The surface we are looking at belongs to the small ribosomal subunit protein uS9, where two loops run side by side, flanked by helices and short stretches of strand. The binder covering it is a nanobody of 119 residues.

Here is the target: MAQVQYAGTGRRKNSVARVRLVPGTGKITMNGKDVRDYLPYENLITDLSQPFGITETTGSYDVLVNVNGGGFSGQAGATRHGIARALLTVDPDFRGPLKKAGMLTRDPRMKERKKYGLKKARKASQFSKR

And here is the starting nanobody: EVQLVESGGGVVQPGGSLRLSCAASGSTISGYVMAWYRQAPGKQRELVALINIGGGRYSADSVKGRFTISRVNAKDTVYLQMNSLRPEDTALYYCYMGLPYSRPGREYWGQGTLVTVSS

Predicted complex (target, then binder):
Amino acid sequence: MAQVQYAGTGRRKNSVARVRLVPGTGKITMNGKDVRDYLPYENLITDLSQPFGITETTGSYDVLVNVNGGGFSGQAGATRHGIARALLTVDPDFRGPLKKAGMLTRDPRMKERKKYGLKKARKASQFSKR
Amino acid sequence: EVQLVESGGGVVQPGGSLRLSCAASGSTISGYVMAWYRQAPGKQRELVALINIGGGRYSADSVKGRFTISRVNAKDTVYLQMNSLRPEDTALYYCYMGLPYSRPGREYWGQGTLVTVSS
């Protein structure tokens, strides 16, 4: 009767998300509510589910989240991070794709891609010298 | 209107086999998660098997090795091959079709087909 569950804890800003994945069809529950009843913006839901697309597991797991701290944006980010870490317990081979996409990083400093208008500046901050 | 119609249920002796079919109308099944659930008397509906949009499959531990889900997108049909049936597999079996992690209202259920395994 016990279901296999894959667990991961995610963090973003002041938010901590305890995530459990169970085999399922893509239902997401946050703090006991359907995710669309908990998060006010659809883009946050899209963002937090990205790890499933990266690992080609969209629609294989239901997600149960207990999250606290921070605002909705931080909680969604913490959840995304927790999902990515839980997926590593599903299959360690997911690490490469998830890392390449920045889903596992504790510091998302990859590419400070500026708006196109600033890209040519290269900013190198060459101004400083010394 | 999207409808799912299951068929193939019936009465079978322990150790027997059945193949359930679920035909979709009003939509293609391409791009959807397809699954089979079952509900035995007095129990909660439970996931039996699923096939995700990338073709990955899952079967519950209670049926692993005995039940196999498959899909034929060109026929908009999903199948559940059930082998080595046991009395505890007796249940109403439901077909499910849904879009995961997306906007609400994108899931559909069939009316169910009854499978009875008894000696």

Numbering runs sequentially along each chain, without antibody conventions. Every structure and outcome comes from computation, not from an assay. All substitutions are in the nanobody, and each mutant is compared with the baseline, the best design so far.

We begin with Y101H and S102Q in CDR3, and the predicted complex is less stable than the baseline. The binder's Y101 lies against target G26, I28, S49, F52 and T58, and shares a backbone hydrogen bond with G26. Its neighbor S102 bonds through the backbone to target R36. The mutant has no reliable placement. A smaller, more polar histidine may suit that partly hydrophobic patch poorly, though either substitution could be responsible.

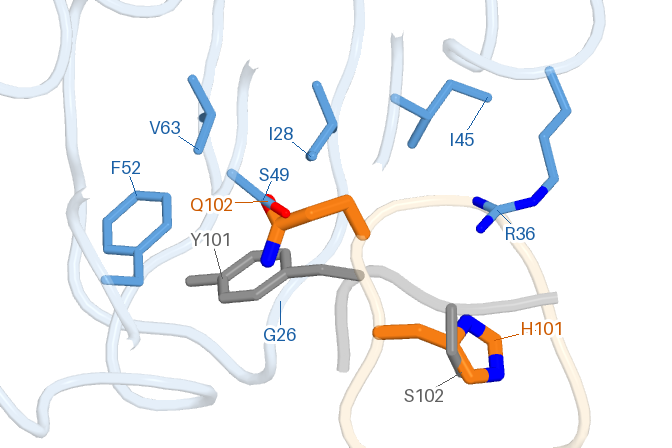
Y101H and S102Q are overlaid on the baseline pose near target I28, R36 and F52, with old side chains gray, new ones orange and target residues blue. Here and below, any dashes link polar atoms that lie close in one sampled model; the text goes by what most predictions agree on, which may be fewer bonds.

Next is S102I alone, and predicted affinity is lower. The model cannot settle on a pose. Isoleucine could in principle keep the backbone bond to target R36, so its branched bulk may be what disturbs the loop.

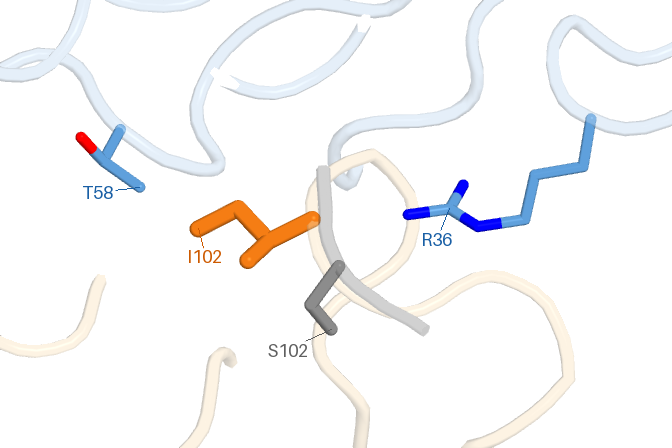
S102I is overlaid on the baseline pose beside target R36 and T58.

With Y101R and R103K, computed binding comes out weaker, and the pose is uncertain. Lysine keeps the charge that R103 uses to pair with target E42. Arginine at 101, however, brings charge to where a ring meets target I28 and F52, making it the likelier culprit.

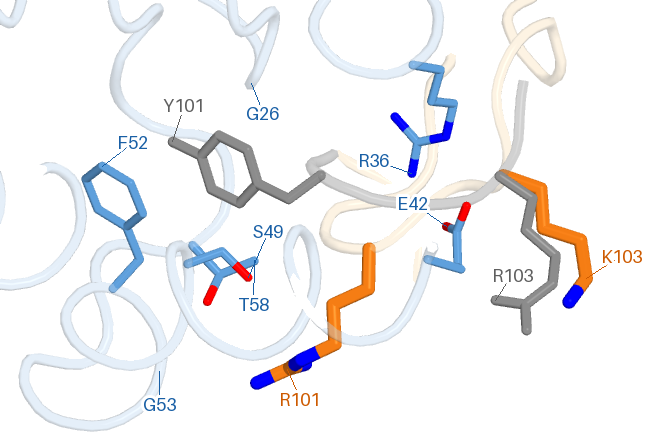
Y101R and R103K are overlaid on the baseline pose near target E42, S49 and F52.

The prediction for Y58K, Y96H and P100T places them below the baseline. In the binder, Y58 of CDR2 rests on target P23, Y96 touches and hydrogen-bonds to T25, and P100 covers T58 and G59. All these contact residues change at once, and without a dependable pose we cannot divide the blame.

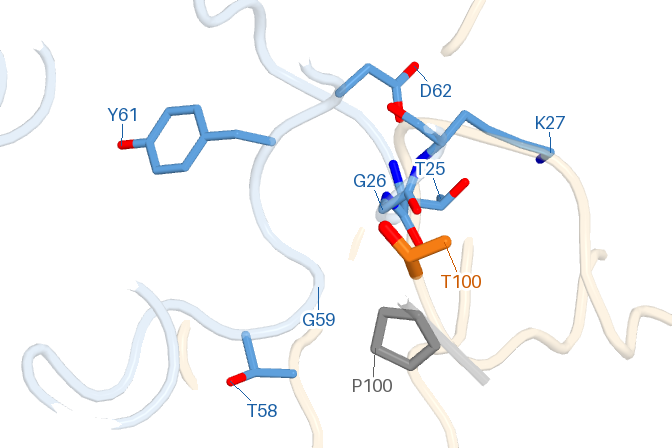
P100T is overlaid on the baseline pose near target T25, T58 and G59.

For G98N, P104S and R106A, the expected consequence is weakened binding. None of these CDR3 residues holds a steady target contact, so contacts do not explain why the pose becomes uncertain. Perhaps the glycine and proline help shape the loop.

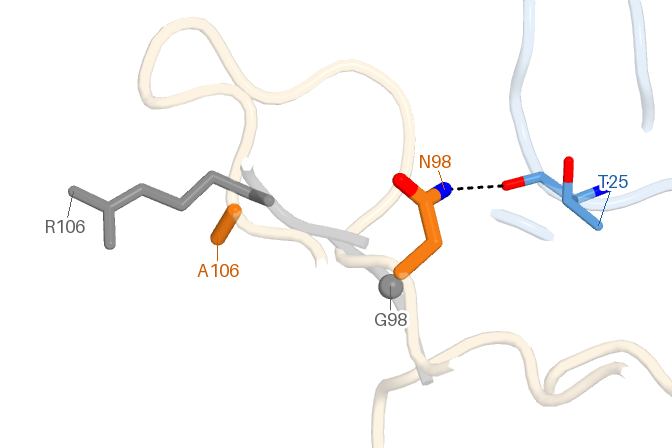
G98N and R106A are shown with target T25.

According to the model, Y96W with E107Q probably impairs recognition, and no clear pose emerges. Tryptophan lacks the hydroxyl that Y96 can offer target T25, while glutamine gives up the charge behind E107's salt bridge to target K27. Either loss could matter.

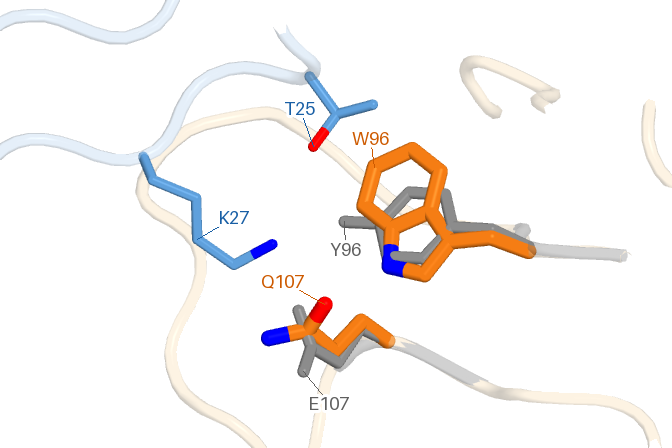
Y96W and E107Q are overlaid on the baseline pose beside target T25 and K27.

Carrying Y96F and Y101P, the modelled complex appears less stable and has no trustworthy arrangement. Position 96 again loses its hydroxyl. Proline at 101 removes both the aromatic ring and the backbone NH, which could undermine the pairing with target G26.

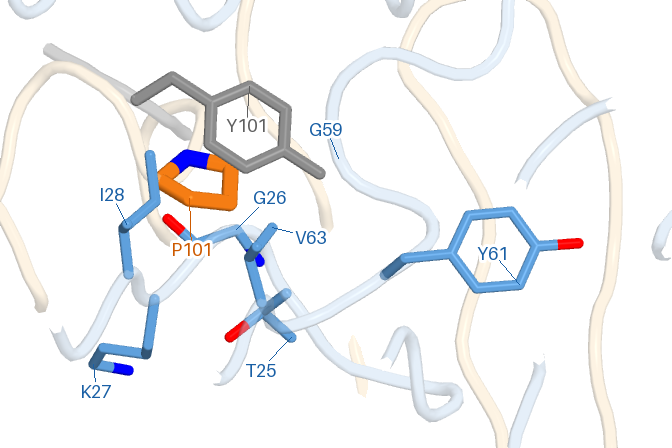
Y101P is overlaid on the baseline pose near target G26, K27 and I28.

Now take G56R with Y101F: predicted affinity is far higher. In CDR2, where glycine made no steady contact, R56 lies along target T57 and hydrogen-bonds to Y61. F101 keeps the tyrosine's contacts and adds a backbone bond to target R36. The binder's N52 also gains contacts with target T58 and G59, while L50 lets go of S60. The ring at 101 seems sufficient without its hydroxyl, but we cannot apportion the gain. Both substitutions enter the baseline.

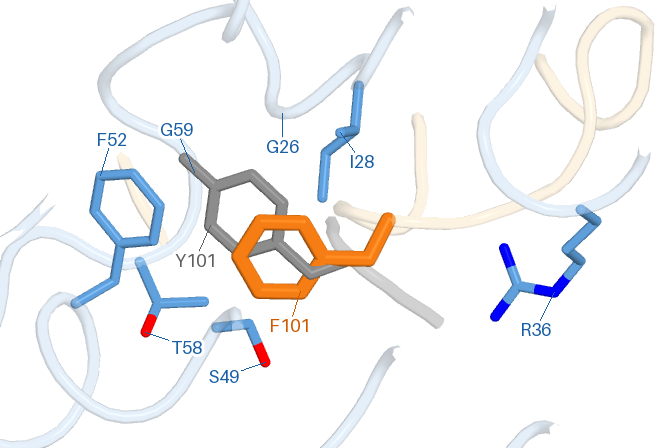
Y101F is shown among target G26, I28, R36, S49 and F52.

With V33T and Y58W, computed binding comes out stronger. In CDR1, threonine keeps valine's shape and its contacts with target T25 and G59, and adds a hydrogen bond to the G59 backbone. W58 offers target P23 a broader ring, a common partner for proline, and the binder's L50 regains target S60. Either substitution may help, and both carry forward.

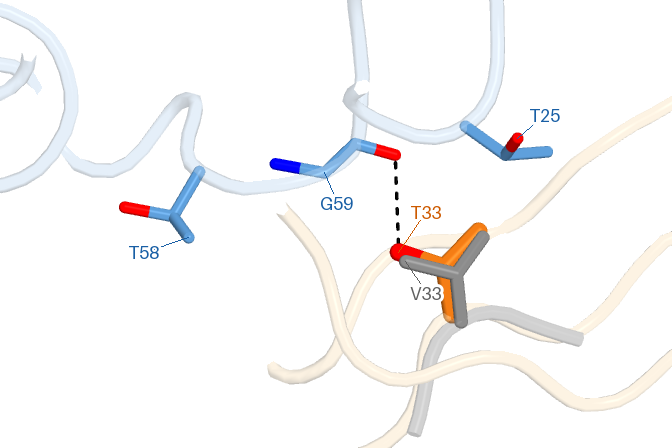
V33T is shown beside target T25, T58 and G59.

The prediction for L50T places it above the baseline. Leucine in CDR2 sits against target G24 and S60, whereas threonine only grazes G24 and T25. Less contact does not explain a gain, though a smaller, polar residue might let its neighbors settle better. T50 joins the baseline.

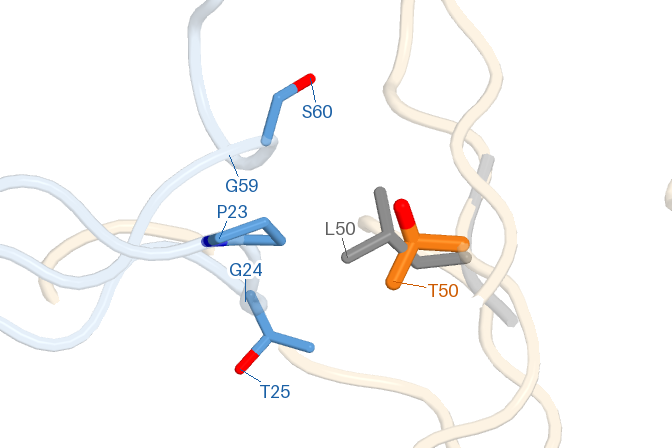
L50T is shown near target G24, T25 and S60.

For R56I and Y96R, the expected consequence is much weaker binding, with no convincing pose. The binder's R56 lies on target T57, and Y96 by now hydrogen-bonds to both T25 and K27. An arginine near that lysine could be repelled, and isoleucine has less reach at 56, but the effects are not separable.

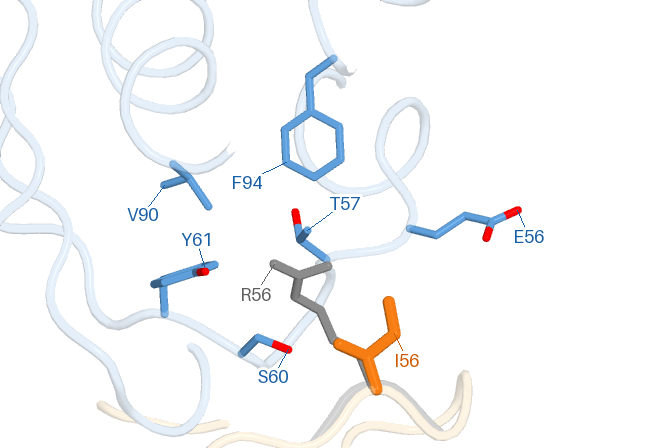
R56I is overlaid on the baseline pose near target T57, S60 and Y61.

According to the model, R56Y with F101I probably impairs recognition severely. Y56 is well engaged, touching target T57, S60 and Y61 and hydrogen-bonding to Y61. I101, though, merely brushes its patch, losing the ring's contacts with target F52 and T58 and the backbone bond to G26. The binder's P100 also leaves target G59, and R103 loses a salt bridge it had formed with D37. Suspicion falls mainly on the missing ring at 101.

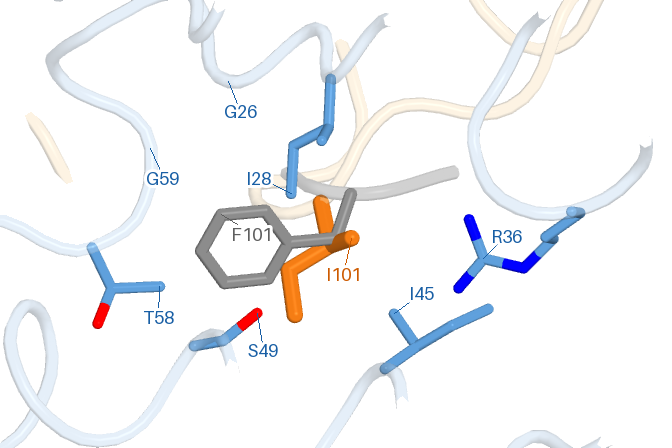
F101I is shown among target G26, I28, R36 and S49.

Carrying Y96I alone, the modelled complex appears far less stable. The hydrogen bonds to target T25 and K27 disappear, and isoleucine finds no lasting contact. The pose shifts, and the binder's F101 no longer rests on target G26. Tyrosine's reach and hydroxyl together seem to position the nanobody, which fits the other mutants at 96.

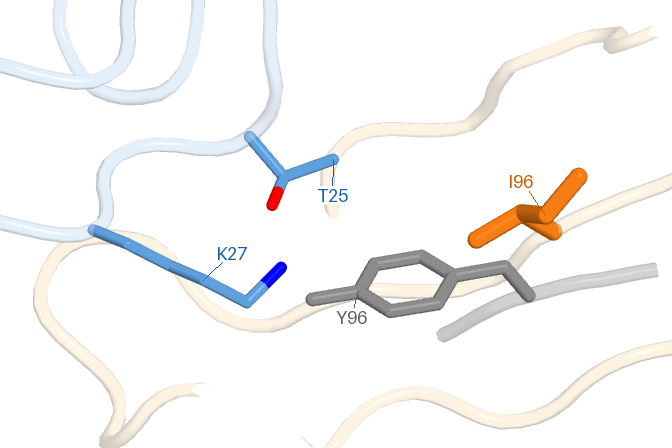
Y96I is shown beside target T25 and K27.

For G54Y, R106D and E107D, predicted affinity is higher. Y54 gives CDR2 a new contact with target E56. D107 forms a salt bridge with target K27, which the baseline's glutamate now scarcely reaches. D106, like the arginine, has no steady partner. The binder's S102 gains hydrogen bonds to K27 as Y96 loses its own, while F101 and P104 ease off target G26 and D34, respectively. The new ring and the tighter hold on K27 are both plausible contributors, and all three substitutions carry forward.

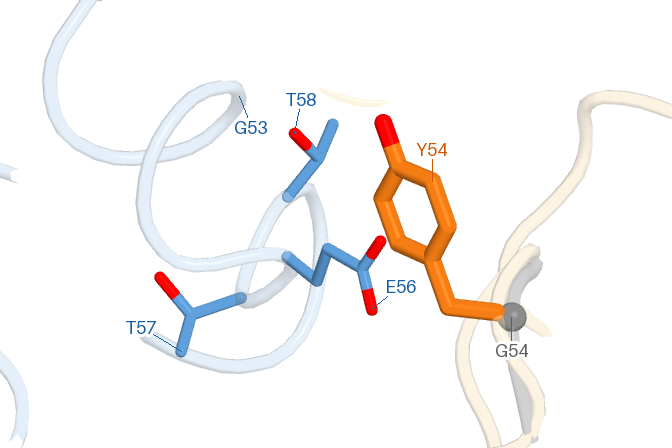
G54Y is shown near target G53, E56 and T57.

With R56M, computed binding comes out about equal. Methionine gives up the hydrogen bond to target Y61 but lies against T57, S60 and Y61. Packing apparently compensates, so positive charge seems dispensable here. The baseline keeps R56.

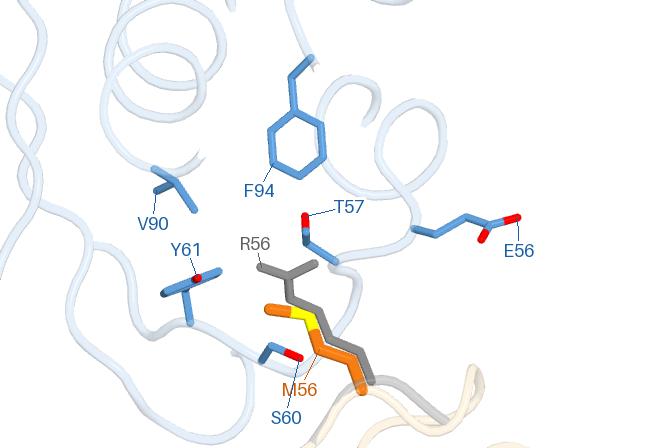
R56M is shown beside target T57, S60 and Y61.

The prediction for T33S, Y54F and R56P places them far below the baseline. S33 keeps its bond to the target's G59 backbone but no longer packs there, and F54 touches both E56 and T58. P56 abandons target T57 and Y61, just skimming E56, and the binder's N52 loses its bond to the T58 backbone. Proline may distort CDR2, although this mutant does not isolate it.

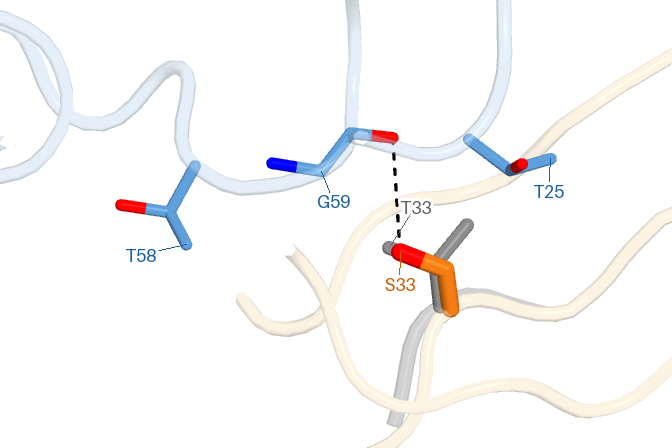
T33S is shown beside target T25, T58 and G59.

The best design overall is therefore the one completed by G54Y, R106D and E107D, which also carries V33T, L50T, G56R, Y58W and Y101F. It has a confidently modelled interface and is predicted to bind far better than the start.

Here is its sequence: EVQLVESGGGVVQPGGSLRLSCAASGSTISGYTMAWYRQAPGKQRELVATINIYGRRWSADSVKGRFTISRVNAKDTVYLQMNSLRPEDTALYYCYMGLPFSRPGDDYWGQGTLVTVSS

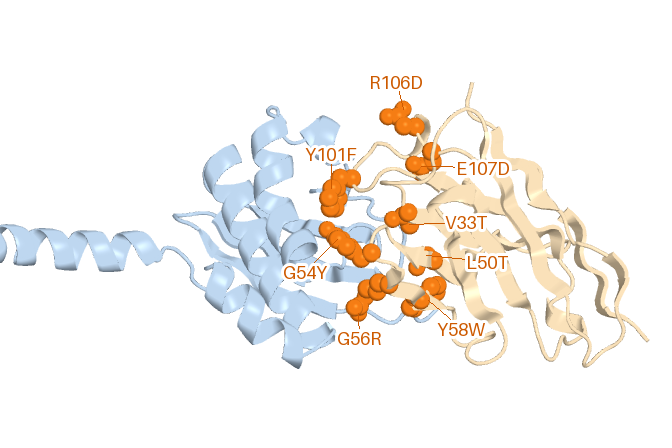
The final complex shows the target in pale blue and the nanobody in pale orange, with side chains that differ from the start as orange spheres.

So what does this target want? In CDR3, the predictions favor phenylalanine at 101, facing target I28 and F52 with its backbone paired to G26, and tyrosine at 96, reaching T25. They favor serine over isoleucine at 102. The best design also keeps P100 over target T58 and G59, an acid at 107 for K27, and R103 opposite D37.

Elsewhere, they favor threonine over leucine at 50 and a long side chain, arginine or methionine, at 56 along target T57 and Y61. N52 hydrogen-bonds to that same target loop throughout the better designs' lineage. Threonine at 33 for the G59 backbone, tyrosine at 54 for E56 and tryptophan at 58 for P23 are supported only in combination with other substitutions.

The predictions argue most directly against isoleucine at 96 or 102. With less certainty, they discourage any other replacement of Y96, a polar or nonaromatic residue at 101, proline at 56, and disturbing the glycine and prolines of CDR3.